The target is a type II toxin-antitoxin system PemK/MazF family toxin from Eubacteriales.

Target sequence: MVELKDGTLELTRGTVVYVRNENASGHVVNGIHPAVVIQNDIGNKYSPTVIVAFLTSKVKRLDMKTHVVLQNYDNLRVSVVKTEQMATIDKRDILSVVEKLRLEDMARVDVAVRVSLGLGVN

Starting binder sequence: QLPGYPGKLPQTPEEVEEFLKAIAEYYGLPVEELKEIIEKNPEPAELFDKLIEKGISSADAIWVIRAVD

The predicted pose of the binder on its target:
Amino acid sequence: MVELKDGTLELTRGTVVYVRNENASGHVVNGIHPAVVIQNDIGNKYSPTVIVAFLTSKVKRLDMKTHVVLQNYDNLRVSVVKTEQMATIDKRDILSVVEKLRLEDMARVDVAVRVSLGLGVN
Amino acid sequence: QLPGYPGKLPQTPEEVEEFLKAIAEYYGLPVEELKEIIEKNPEPAELFDKLIEKGISSADAIWVIRAVD
């Protein structure tokens, strides 16, 4: 379980978070962005960092195998998981947890992650 | 009150207006001042920092950012 100072926050695979993503060079995505946790839950429990894939509200290419459209969530507008846009984020840069993806959407994310990483697809 | 707003994202302009009024009332801030902060800080990171500066919690600041996105 990931602990915040004033409350309990559990980060598990499929959790949607808002993160502040900063780097010294400014060559990666900067600012506050929504993302989904794609790291395994042992890492989520014990590592000071998590691996995420960023979300966007801009739907420009519907045929990309690395993208997963998310819809029909009370706490998310229609969004796209861009699994080719992965990052390692320090847990201290997680500003809020806002949703947990349904299992069927995470299954699609799993396939898209494998495509993004050049691994076999199922 | 509003800690962790009930988890339903405002969908219509009327719902956003009601949400912003509720935030403003909870934090003792005039709603027009909150609207001005939002208008003047369209980038989420800058908006977040300004909302924190006004004493709004991290969770509520994220809800404001999401509601007006």
């Amino acid at each position: 379980m990931v602990e915040l100072k004033d409350g309990t926050l559990e980060l598990t695979r499929g959790t949607v978070v808002y993160v502040r993503n900063e780097n010294a060079s400014g060559h990666v995505v900067n600012g506050i962005h929504p993302a989904v946790v794609i790291q395994n839950d042992i890492g989520n429990k014990y590592s000071p960092t998590v691996i995420v894939a960023f979300l966007t509200s801009k739907v420009k290419r519907l045929d990309m195998k690395t993208h997963v459209v998310l819809q029909n969530y009370d706490n998310l507008r229609v969004s796209v998981v861009k699994t080719e846009q992965m990052a390692t984020i320090d847990k201290r840069d997680i500003l809020s947890v806002v949703e947990k993806l349904r299992l069927e959407d995470m299954a699609r994310v799993d396939v898209a992650v494998r495509v993004s990483l050049g691994l076999g697809v199922n | 009150q509003l800690p962790g707003y009930p988890g339903k994202l405002p969908q219509t302009p009327e719902e956003v207006e009601e949400f912003l009024k509720a935030i403003a009332e909870y934090y003792g801030l005039p709603v027009e001042e909150l609207k001005e902060i939002i208008e003047k800080n369209p980038e989420p990171a800058e908006l977040f920092d300004k909302l924190i500066e006004k004493g709004i919690s991290s969770a509520d600041a994220i809800w404001v950012i999401r509601a007006v996105d």

All structures and binding effects described here are computed predictions, which only experiments could confirm.

## Design 1: D49L

The swap D49L is predicted to be harmful. In the starting design, D49 on the binder's third helix forms a salt bridge with R20, on a strand of the target. Leucine is similar in size but has no charge to pair with arginine, and the variant yields no reliable bound structure. Loss of the salt bridge is the likely cause. The starting design remains the running best.

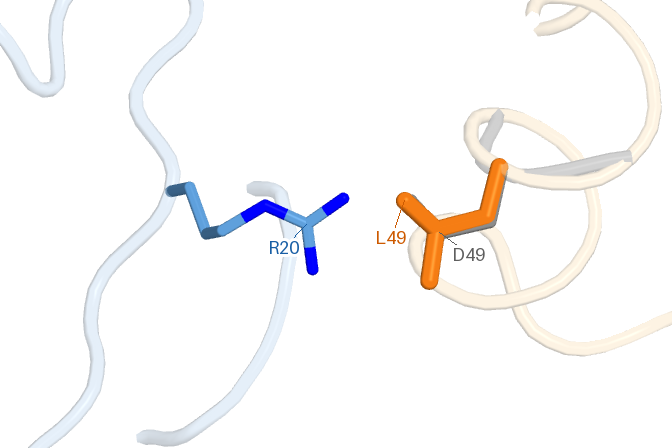
D49L beside target R20, overlaid on the earlier design's pose, with the old side chain in gray, the new one in orange and target residues in blue. In every panel, a dashed line is a polar contact in that particular model; the text follows the consensus of the predictions, so the two can differ.

## Design 2: F48M/R66F

For F48M/R66F, the predicted effect is negative. Binder F48, on the third helix, rests against target I32 and L95. Binder R66, on the fourth helix, lies against target Y18 and V98, hydrogen-bonds to the backbone of target N75, and uses its own backbone to bond with target R77.

Methionine trades a flat ring for a flexible chain, while phenylalanine at 66 removes the side chain's hydrogen-bond donors. The complex cannot be modelled with confidence, and either change could be responsible. Neither is kept.

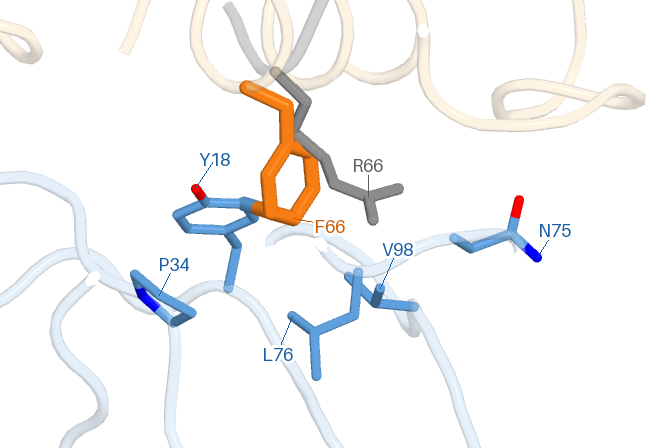
R66F with target Y18, P34, N75, L76 and V98.

## Design 3: K8Y/I62Y

K8Y/I62Y is expected to reduce affinity. K8, in the binder's N-terminal loop, only grazes target D74 and N75, whereas I62 on the fourth helix sits against target Y18, L95 and S96. With both tyrosines, the binder's placement becomes uncertain. A bulky ring may fit poorly in the space that isoleucine fills, although the paired swap cannot establish this. Both swaps are dropped.

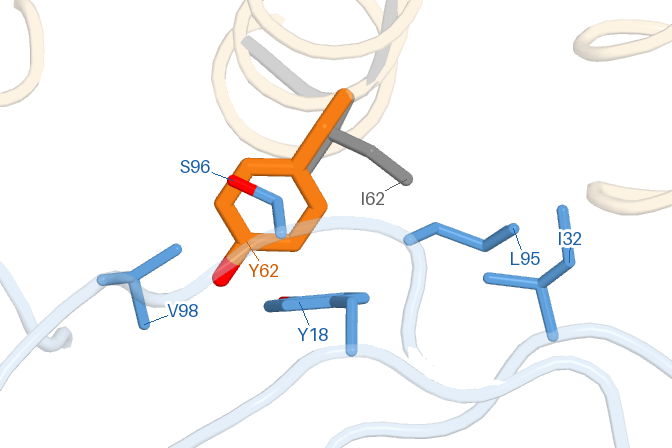
I62Y overlaid on the earlier design's pose, with target Y18, I32, L95, S96 and V98.

## Design 4: F48E

On its own, F48E is predicted to be harmful. The binder loses the aromatic ring that covers target I32 and L95, and no dependable pose emerges. Placing a carboxylate against these aliphatic side chains probably costs both hydrophobic contact and favorable hydration. F48 stays.

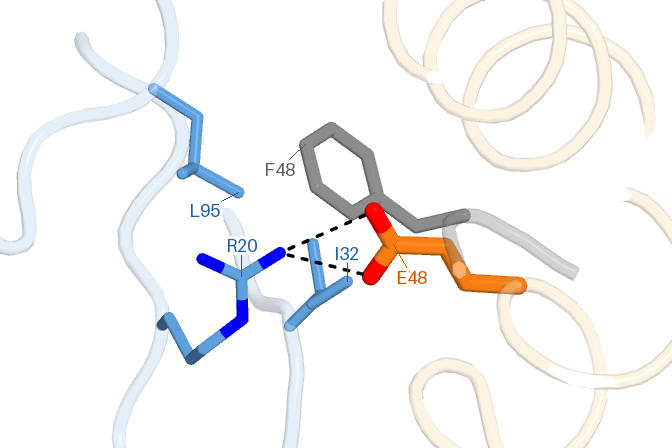
F48E with target R20, I32 and L95.

## Design 5: I62T

The predicted effect of I62T is negative. Threonine keeps the branched shape of isoleucine but is shorter and carries a hydroxyl group. Even this modest change leaves the binding mode unresolved, which suggests that the patch at target Y18, L95 and S96 needs a fuller nonpolar side chain. The starting design is still the running best.

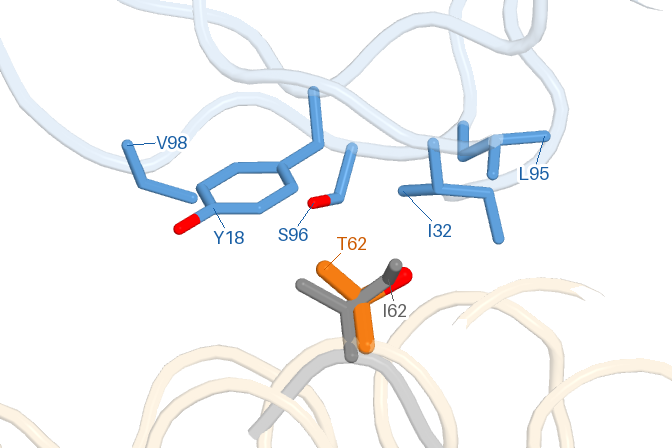
I62T with target Y18, I32, L95, S96 and V98.

## Design 6: Q11W/A67G

Together, Q11W/A67G are expected to reduce affinity. Q11, in the binder's N-terminal loop, has no consistent contact with the target, and A67 on the fourth helix only brushes target R77. The variant has no well-defined pose, an outcome these sparse contacts do not explain. Glycine may loosen the helix, or tryptophan may be hard to accommodate. The pair is discarded.

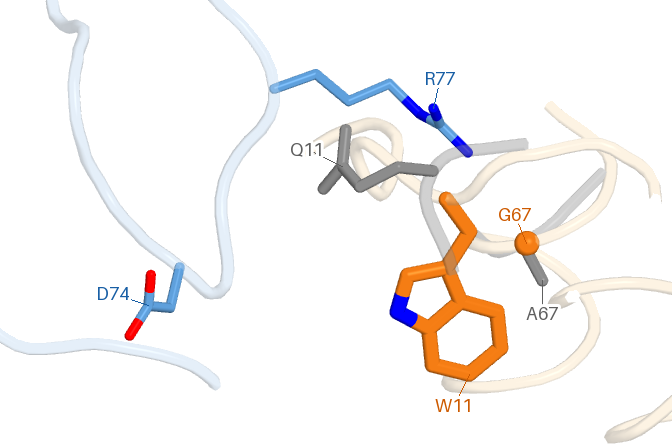
Q11W/A67G overlaid on the earlier design's pose, with target D74 and R77.

## Design 7: Q11R

Q11R is expected to enhance affinity by a large margin. Where glutamine made no lasting contact, the binder's new arginine hydrogen-bonds to the backbone of target Y73, D74 and L76. Elsewhere, binder L9 gains a backbone hydrogen bond to target N75, and binder S58 comes to rest against target K5.

Arginine combines a long reach with a guanidinium group that donates hydrogen bonds in several directions, well suited to the exposed carbonyls of a loop. It plausibly anchors the binder's loop to the target's. This design becomes the running best.

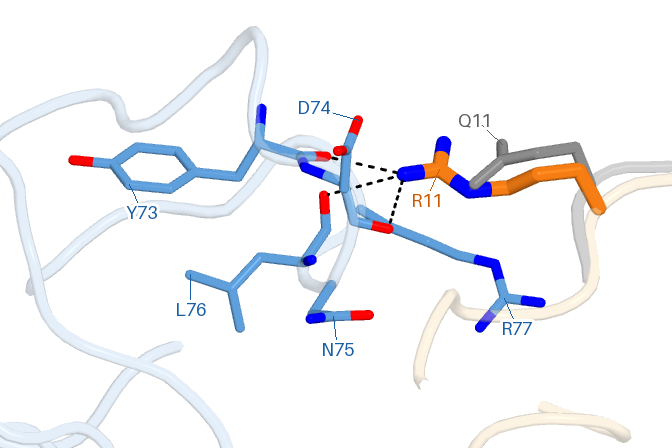
Q11R with target Y73, D74, N75, L76 and R77.

## Design 8: D69Q

Added to the Q11R design, D69Q is predicted to be harmful. Position 69, the binder's last residue, makes only marginal contact with target R77 before and after the swap, while the contact between binder S58 and target K5 disappears. These small differences offer no clear explanation, and the swap is not retained.

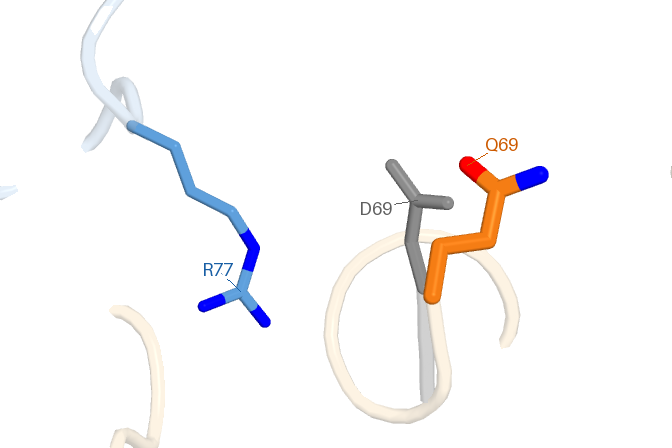
D69Q with target R77.

## Design 9: D49L/A67T

The predicted effect of D49L/A67T is strongly negative. The binder again gives up its salt bridge to target R20, and A67, at the fringe of target R77, becomes a branched residue less suited to a helix. No credible complex is obtained, even with R11 present. D49L was already unfavorable alone and probably contributes, but the share due to A67T is unknown. The Q11R design remains the running best.

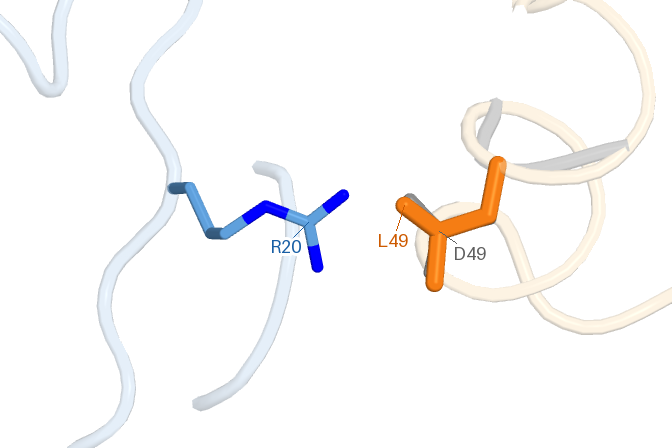
D49L overlaid on the earlier design's pose, with target R20.

## Design 10: K8R

K8R is predicted to be harmless, with no clear benefit. In the running best, binder K8 lies against target D74, while arginine makes only glancing contact with D74 and N75. The swap preserves a long, positively charged side chain near an acidic residue, which may be why little changes. K8 is kept.

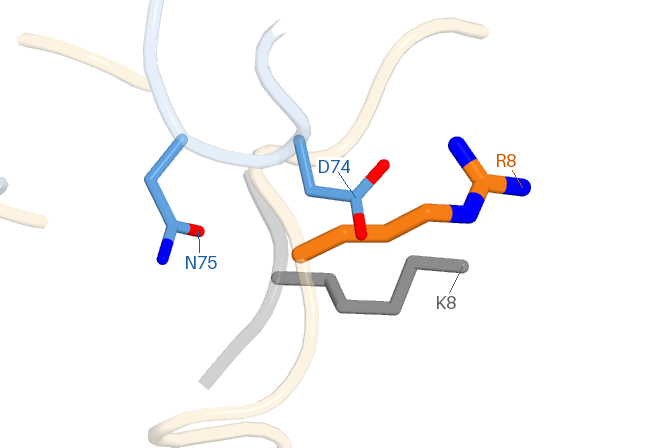
K8R with target D74 and N75.

## Design 11: A45M

A45M is expected to reduce affinity. Alanine at this position on the binder's third helix contacts target I32, and methionine extends that contact to target R20, E22 and G31. Binder R66 also gains a hydrogen bond to target Y18, while binder S58 loses touch with target K5.

A broader footprint therefore does not guarantee a better prediction. One possibility is that methionine crowds a largely polar area, including the arginine that pairs with binder D49. Alanine stays.

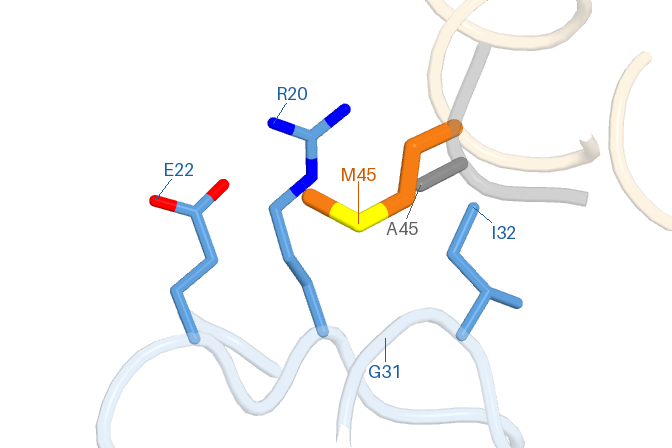
A45M with target R20, E22, G31 and I32.

## Design 12: I62D

The swap I62D is predicted to be very harmful. It puts a short, charged side chain where the binder's isoleucine meets target Y18, L95 and S96, and the binder no longer adopts a trustworthy pose. Taken with the threonine and tyrosine variants, this suggests that the site favors a medium-sized aliphatic residue. I62 is retained.

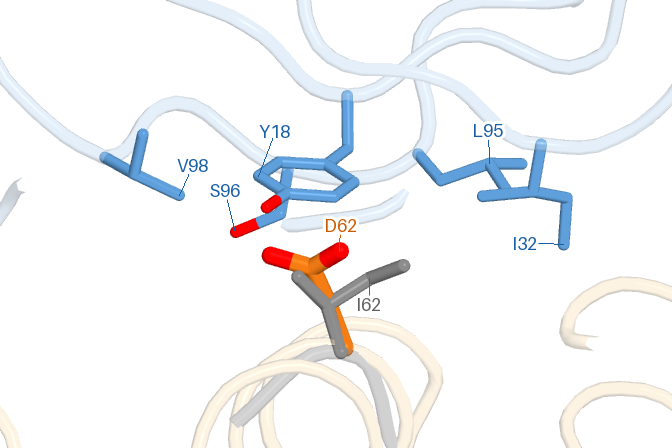
I62D overlaid on the earlier design's pose, with target Y18, I32, L95, S96 and V98.

## Design 13: R66F/A67V

For R66F/A67V, a large reduction in affinity is expected. A phenylalanine side chain cannot reproduce the hydrogen bond from binder R66 to the target N75 backbone, and valine adds bulk at binder position 67, beside target R77. The bound arrangement is too uncertain to read new contacts from. Both designs containing R66F fare poorly, but each carries a second swap, so its role remains unproven. The running best is unchanged.

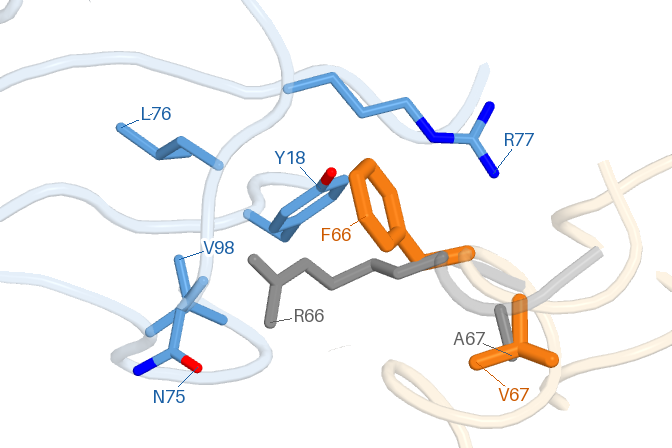
R66F/A67V with target Y18, N75, L76, R77 and V98.

## Design 14: R66Q

R66Q is predicted to be helpful. The binder's glutamine keeps the contact with target Y18 and the backbone hydrogen bond to target R77, but gives up arginine's contact with target V98 and its bond to the N75 backbone. Binder A67 gains a backbone hydrogen bond to R77, while binder G7 and L9 lose theirs to N75.

These exchanges do not by themselves account for the gain. A smaller, neutral but still polar side chain may avoid repulsion from target R77 and let the end of the helix settle against it. The running best now carries Q11R/R66Q.

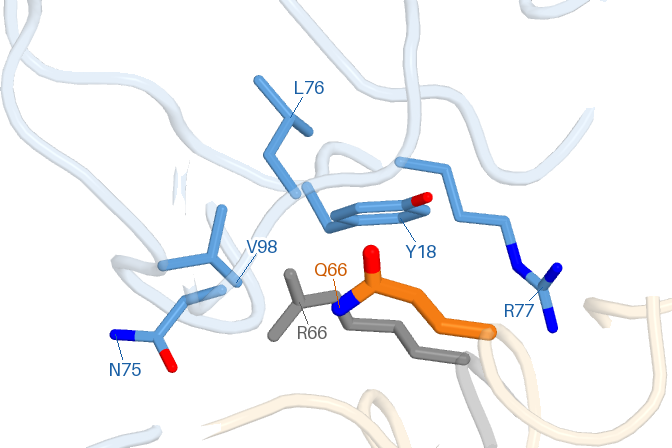
R66Q with target Y18, N75, L76, R77 and V98.

## Design 15: D69E

The predicted effect of D69E is essentially neutral. Aspartate at the binder's C-terminus skims target S57 and R77, and the longer glutamate skims target Y18 and R77. Neither forms a firm interaction, consistent with a peripheral position. The swap is not carried forward.

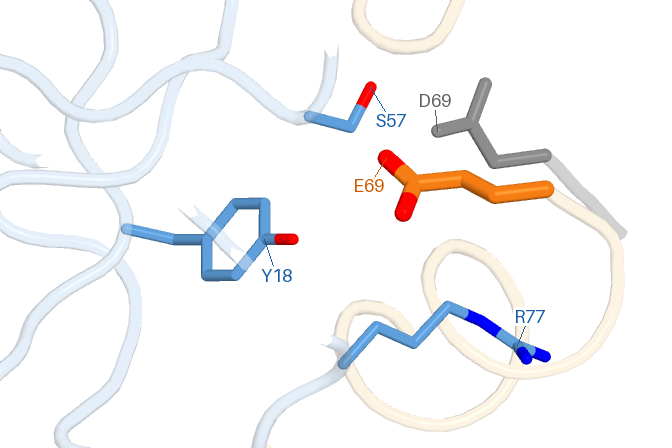
D69E with target Y18, S57 and R77.

## Design 16: W63M/D69A

W63M/D69A is expected to enhance affinity. W63 on the binder's fourth helix lies against target N75, which the slimmer methionine only just reaches. Alanine at binder position 69 remains in light contact with target R77, and binder L9 recovers its backbone hydrogen bond to N75.

Removing the bulky indole may give the two loops room to meet, but the swaps are not tested separately and neither can be given the credit. Both enter the running best.

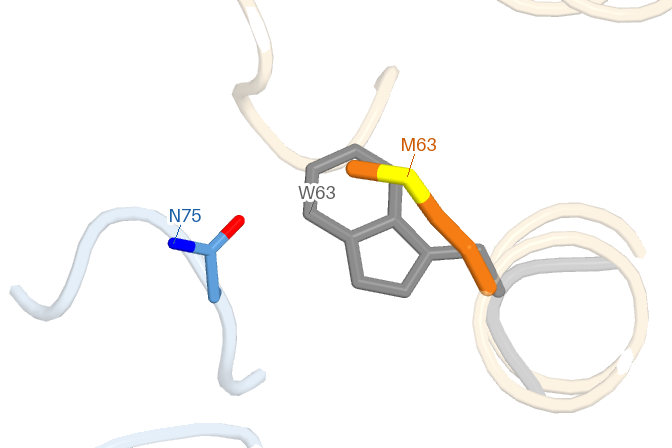
W63M with target N75.

## The final design

The best design overall carries Q11R/W63M/R66Q/D69A and is predicted to bind much more strongly than the start, with a confidently modelled interface.

Final binder sequence: QLPGYPGKLPRTPEEVEEFLKAIAEYYGLPVEELKEIIEKNPEPAELFDKLIEKGISSADAIMVIQAVA

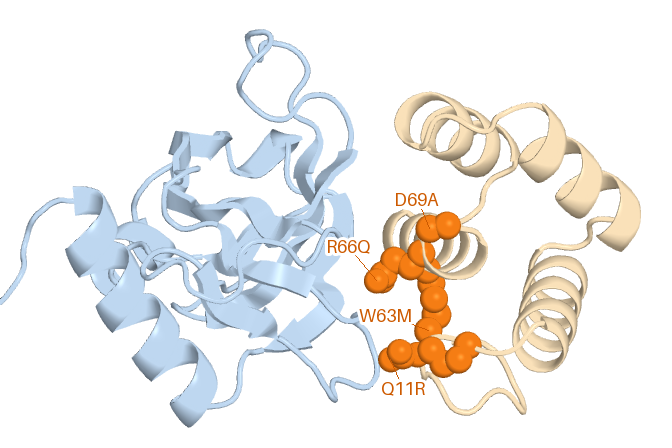
The final complex, with the target in pale blue, the binder in pale orange and the side chains that differ from the start as orange spheres.

## What the target wants from a binder

On the target's strands, the predictions favor close nonpolar contact: binder F48 against target I32 and L95, I62 against target Y18, L95 and S96, and a small A45 beside target I32. Polar contacts border this patch, with an acidic binder D49 paired to target R20, and binder S58 bonded to the backbone of target L95.

Along the target loop from Y73 to R77, the predictions favor hydrogen bonding. Arginine at binder position 11 gives the largest predicted gain and, in the final model, bonds to the backbone of target Y73 and D74. The backbone of binder L9 engages target D74 and N75. Glutamine is preferred to arginine at binder position 66, where it finally contacts target Y18 and bonds to the N75 backbone, while the backbones of binder Q66 and A67 hold target R77. M63 and A69 are favored as a pair, and position 8 accepts lysine or arginine.

The predictions argue against a negative charge at binder position 48, small polar or charged residues at 62, leucine in place of the acid at 49, methionine at 45 and glutamine at 69. Aromatic residues at 11, 62 or 66 and replacements for A67 also look unfavorable, though that evidence comes only from paired swaps.